Student: What surface does this minibinder cover on its target, a lysozyme inhibitor LprI family protein from Desulfovibrionaceae?

Target: MRFGKWTLDICLLGSLVLLQSSLTHANPTAREELAPGFNDCISRSSSANEMRQCNAKAIQYWKDRLDKALSRTGARCEQANQPEICKKRLEQSQTAWQDYVDMMAEYVMEVNGGGSEGLVEQGAFRAEAIRAQVRILE

Starting binder: MLSREQRRFARAKLRRARDRPPDERVRVPRFVLAALRRLPPLPDEERERLRERARRGERDFTVAEYEAAIEALEAA

In silico complex, binder last:
Amino acid sequence: MRFGKWTLDICLLGSLVLLQSSLTHANPTAREELAPGFNDCISRSSSANEMRQCNAKAIQYWKDRLDKALSRTGARCEQANQPEICKKRLEQSQTAWQDYVDMMAEYVMEVNGGGSEGLVEQGAFRAEAIRAQVRILE
Amino acid sequence: MLSREQRRFARAKLRRARDRPPDERVRVPRFVLAALRRLPPLPDEERERLRERARRGERDFTVAEYEAAIEALEAA
Repeated sequence: MRFGKWTLDICLLGSLVLLQSSLTHANPTAREELAPGFNDCISRSSSANEMRQCNAKAIQYWKDRLDKALSRTGARCEQANQPEICKKRLEQSQTAWQDYVDMMAEYVMEVNGGGSEGLVEQGAFRAEAIRAQVRILE
Repeated sequence: MLSREQRRFARAKLRRARDRPPDERVRVPRFVLAALRRLPPLPDEERERLRERARRGERDFTVAEYEAAIEALEAA
């Protein structure tokens, strides 16, 4: 048990470092910033509504990219062994992903106090989730 | 650095975290990271390490580290 605990803790820390290293191989500015222009937008915000507007812009930026990524991924299915099954699995995957994001967004709102604070954190989470899905589909 | 509303939210998150062990992890709001990134280099070694982690985009701080980050922003 002692060796298993120590080994498990070391492995978890190592896995987190490797995952972050993989995620940070991209441009550091793009990695740090939620979407282009977000840091300037959020730094100028003085109200929850203004912060939510910055988040809405980030969400829209990544939604547009998700639409393009899905179109390209769907087109790749034409080269699959069974193109219609490939397309069906992509559609089913997106439905499951959206359900997950919606449920997780409710959790994020609640864990951040609900109300206007929770809504600000929820919007940032949604933009992050869409960005992550785009990166998976690229 | 933080606007009045941003300070209110950052402090509210800290208050909710105060009942947790100081080594427990909290997810740093992106508006806090953006503010930390804009700070000049800090003379305090611990605070400077937090600033550099924020500039790398790290969001997973301990409760103690998050408190120190908020204090650094309020001192600026």

Tutor: It covers helices and adjoining loops, with nonpolar target residues L34, F38, I42 and M51 and acidic E117, E121 and E128. All structures and binding effects here are computed predictions, not measurements.

Student: The first trial is Q6R. Binder Q6 hydrogen-bonds to the target's I42 backbone and rests against M51. Does the mutation change the binder's hold?

Tutor: Yes, it is predicted to lose hold badly, with no reliable pose. Arginine may be too long for this spot.

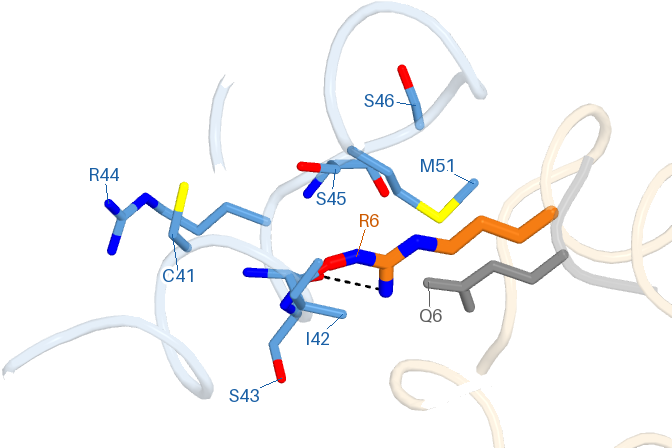
Q6R near target I42 and M51, with the old side chain gray, the new one orange and target residues blue. Throughout, dashed lines are the polar contacts of just the one model drawn; the text counts only contacts that most of the models share.

Student: Binder K13 hydrogen-bonds to target N112. Is K13G a stronger binder?

Tutor: No, far weaker in the prediction, and its placement is uncertain. Glycine cannot make that bond and may loosen the first helix.

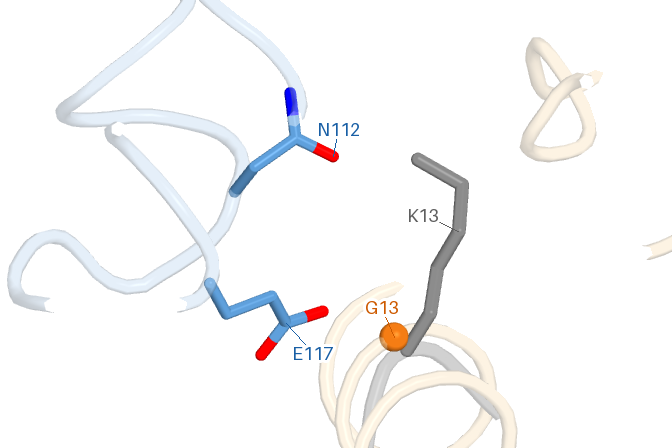
K13G laid onto the earlier pose, near target N112 and E117.

Student: Binder F9 contacts target A48, M51, S116 and E117. R16 bonds to target N112 and pairs with E117, R59 pairs with E128, and A54 has no steady partner. Will F9M/R16Y/A54V/R59G engage more strongly?

Tutor: No, much less strongly, with no convincing predicted complex. An aromatic ring and two salt bridges go together, so no single mutation can be blamed.

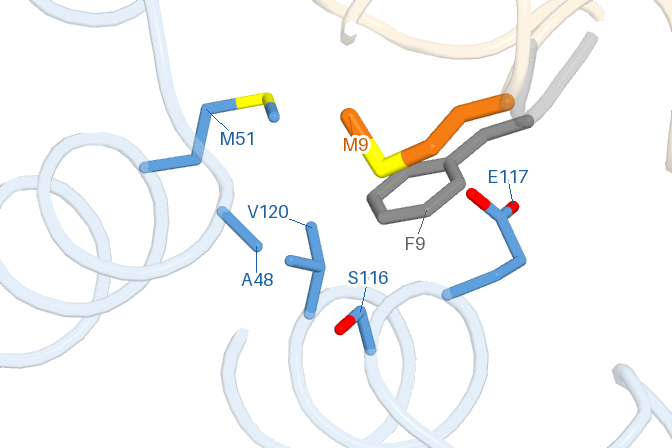
F9M near target A48, M51 and E117.

Student: Besides those K13 and R59 bonds, binder P29 lies against target E121, and F31 against I42 and M51. K13R/P29V/F31I/R59V: keep or toss?

Tutor: Toss; predicted binding worsens sharply and no clear pose emerges. Lost packing or the lost salt bridge could each contribute.

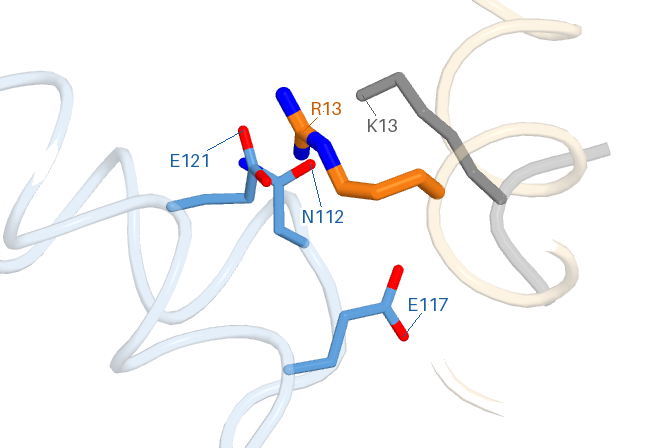
K13R laid onto the earlier pose, near target N112, E117 and E121.

Student: Binder R30 touches target L34 and F38 and forms a salt bridge with E128, close to R131. Would R30Y be worth keeping?

Tutor: Yes, predicted binding improves, making it the best design so far. Y30 sits against target L34, F38, A124 and E128, hydrogen-bonding to E128. The ring probably suits this nonpolar patch and avoids repulsion from R131. The pose also shifts: binder S3 and E5 gain bonds to the target backbone, while Q6 loses its bond to I42 and F9 leaves A48 and S116.

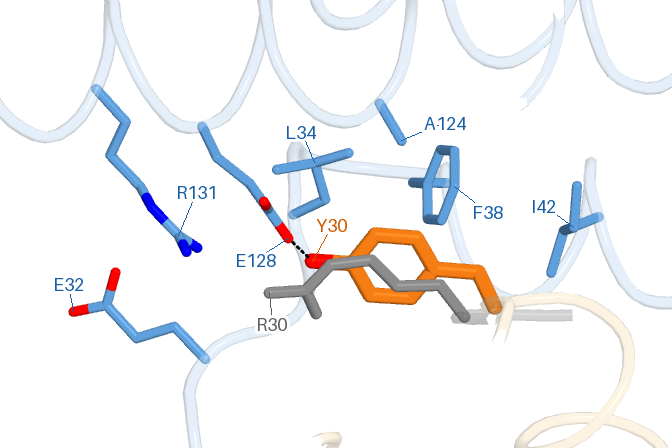
R30Y among target L34, F38, A124, E128 and R131.

Student: Binder S3 bonds to the target's S46 backbone, R16 holds N112 and E117, R56 contacts P28 and R31, and R55 has no steady partner. What does S3T/R16K/R55E/R56Y do?

Tutor: It greatly impairs predicted binding. T3 and Y56 keep some packing but lose their hydrogen bonds, K16 loses its bonds and salt bridge, and E55 only grazes the target. Binder Q6 and P29 lose packing too. These losses plausibly add up.

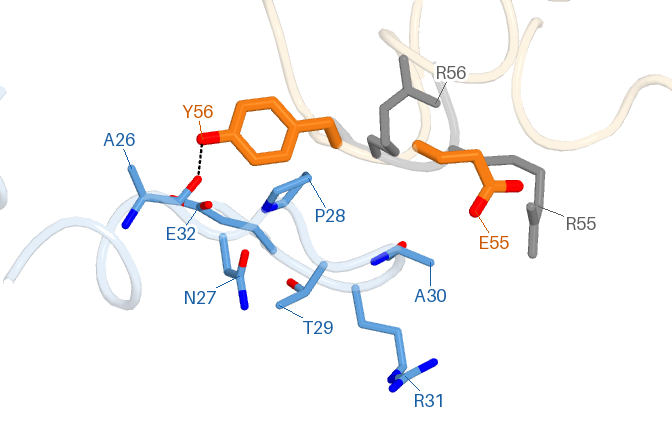
R56Y and R55E beside target P28, A30, R31 and E32.

Student: Binder A34 just brushes target I42 and S43. With A34W, does the hold change?

Tutor: Yes, the predicted hold largely fails, leaving no dependable pose. There is probably too little room for tryptophan.

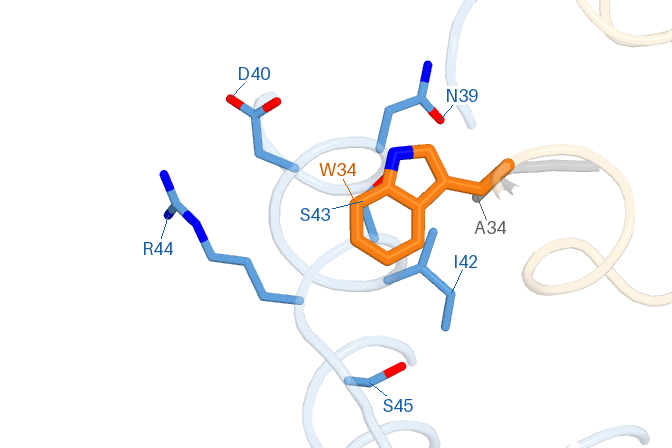
A34W laid onto the earlier pose, near target I42 and S43.

Student: Binder E58 only grazes target R31. Is E58N stronger?

Tutor: No, it is predicted to be about equivalent, so E58 stays. N58 has no steady partner, suggesting this side chain contributes little.

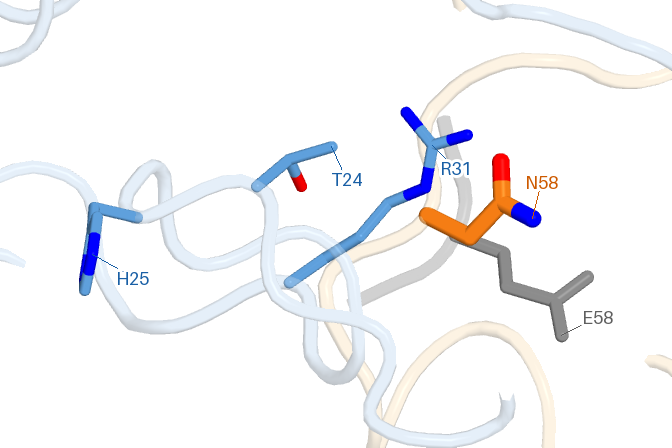
E58N near target H25 and R31.

Student: Binder F9 now contacts target M51, E117, V120 and E121. A12 skims target E117, A34 skims I42 and S43, and G57 skims R31. Will F9H/A12Y/A34H/G57W engage more strongly?

Tutor: No, far less strongly, without a settled predicted pose. Three small residues become bulky and F9 becomes more polar, so crowding or poorer packing could be responsible.

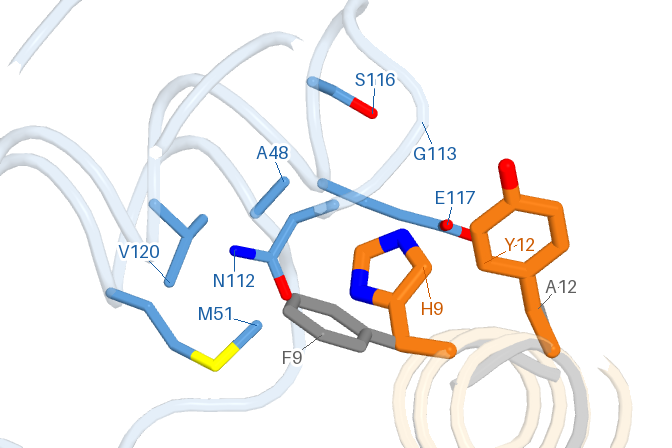
F9H and A12Y laid onto the earlier pose, near target M51, E117 and V120.

Student: Binder P29 still rests on target E121. P29N: keep or toss?

Tutor: Toss; predicted binding worsens, even though N29 hydrogen-bonds to E121. Binder Q6 and F9 slip back toward their starting contacts. Proline's rigidity may be worth more than the new bond.

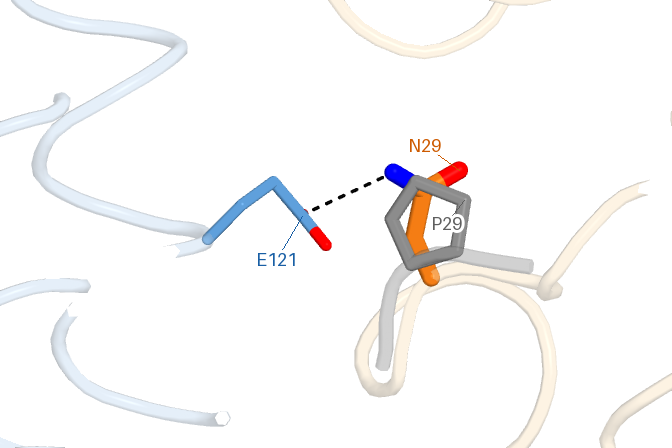
P29N beside target E121.

Student: Binder R16 touches target N112 and G113, bonds to the N112 backbone and pairs with E117. Would R16Q be worth adopting?

Tutor: No, predicted binding declines steeply and the pose becomes uncertain. Shorter, neutral glutamine cannot form the salt bridge. Arginine's reach and charge both seem useful, which fits the contacts lysine loses here.

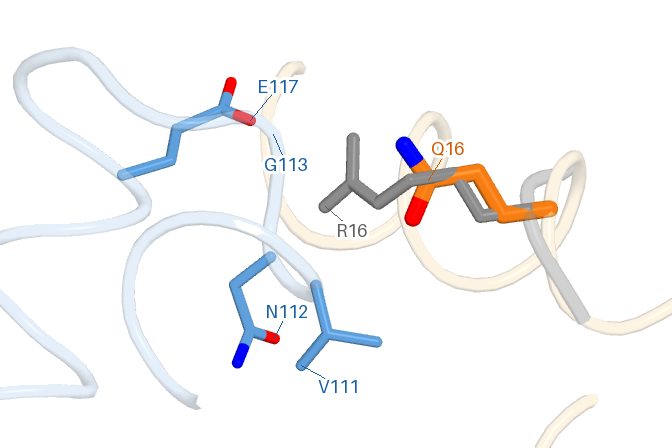
R16Q laid onto the earlier pose, near target N112, G113 and E117.

Student: Binder F31 now leans on target M51. Explain what F31M does.

Tutor: It severely impairs predicted binding, with no trustworthy pose. Methionine is also nonpolar, so the ring's shape and stiffness probably matter.

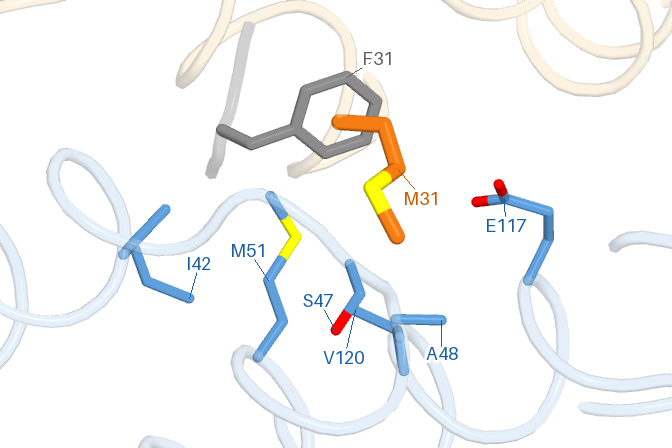
F31M near target I42, M51 and V120.

Student: Binder G57 makes only glancing contact with target R31. If we swap in G57N, does the hold change?

Tutor: Yes, it is predicted to hold on better and becomes the best design so far. N57 hydrogen-bonds to the target's E32 backbone. A small amide likely suits the exposed backbone of this loop.

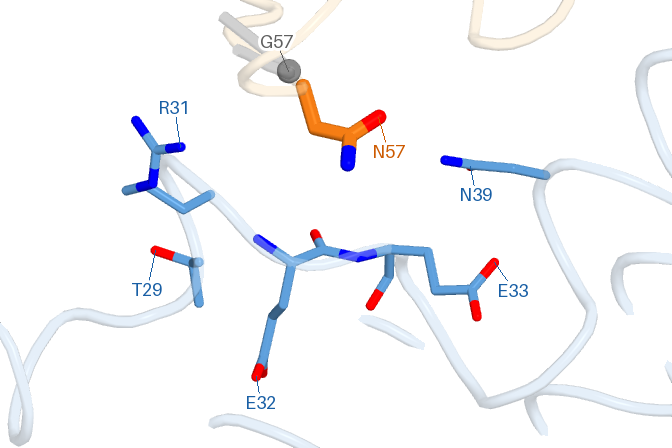
G57N near target R31, E32 and N39.

Student: Binder R18, E24 and R25 have no steady partners, and R37 grazes target N39. Is R18E/E24A/R25E/R37A stronger?

Tutor: Yes, stronger in the prediction, so all four carry forward. None makes steady contact, but binder N57 trades its E32 bond for bonds to target N39 and the R31 backbone, and nestles against R31. The effect seems indirect, and no one mutation can take the credit.

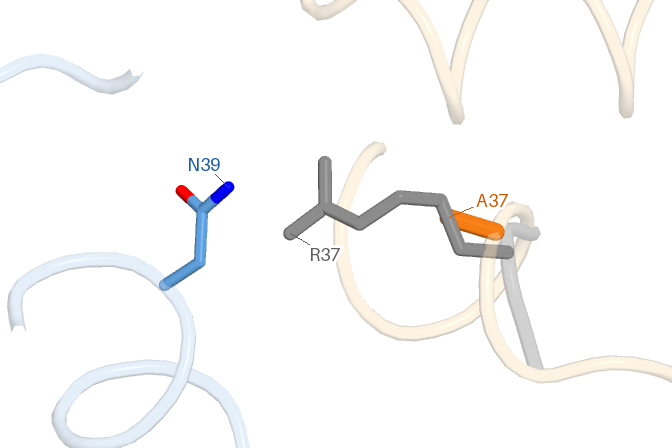
R37A near target N39.

Student: Binder R59 forms salt bridges with target E121 and E128. Will R59K engage more strongly?

Tutor: No, about as strongly by prediction, so R59 stays. K59 merely lies against E128, while binder R16 gains a bond to the target's V111 backbone. That gain may compensate, or the bridges may add little.

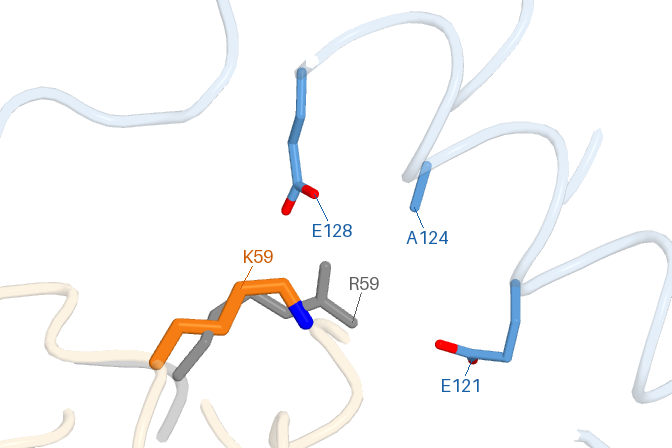
R59K near target E121 and E128.

Student: Binder S3 and Q6 bond to the target backbone at S46 and S45, N57 holds R31 and N39, and E58 brushes P28 and R31. S3N/Q6E/N57Y/E58G: keep or toss?

Tutor: Toss; predicted binding falls sharply, and no credible pose remains. Hydrogen bonds at two separate patches are put at risk, though the cause isn't isolated.

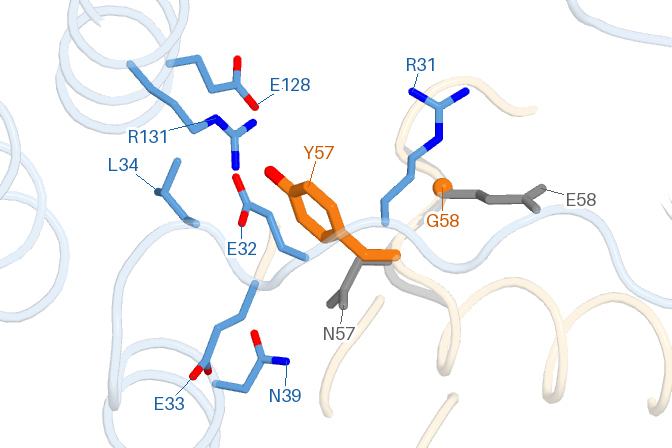
N57Y and E58G laid onto the earlier pose, near target R31, E32 and N39.

Student: Which design is best overall?

Tutor: The one carrying R18E/E24A/R25E/R30Y/R37A/G57N, with a confidently modelled interface and far better predicted binding than the start.

Final binder: MLSREQRRFARAKLRRAEDRPPDAEVRVPYFVLAALARLPPLPDEERERLRERARRNERDFTVAEYEAAIEALEAA

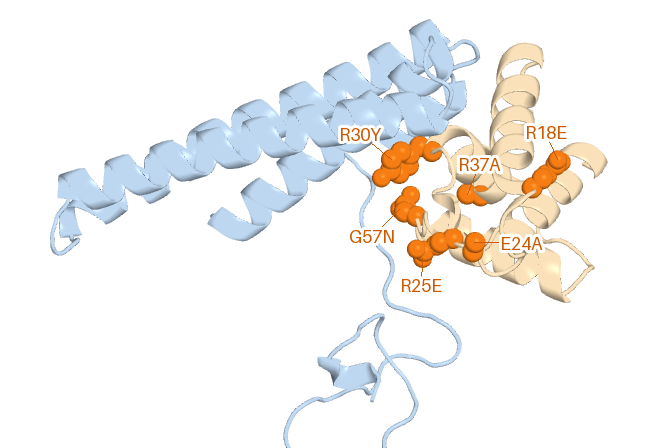
The final complex, with the target pale blue, the binder pale orange and changed side chains as orange spheres.

Student: So what does this target want from a binder?

Tutor: The predictions favor aromatic rings on its nonpolar patches: binder Y30 against target L34 and F38, with a hydroxyl for E128, and F31 against M51. F9 also covers M51, though it never changes alone.

Around these, they favor polar side chains of the right reach: binder Q6 by target S45 and S46, K13 at N112, R16 at N112 and E117, and N57 at R31 and N39. Binder P29 is best kept rigid, while position 58 tolerates asparagine and 59 lysine.

They argue against bulk at binder position 34, arginine at 6, glycine at 13, glutamine at 16 and methionine at 31. A new hydrogen bond is no guarantee of better predicted binding if it costs fit elsewhere.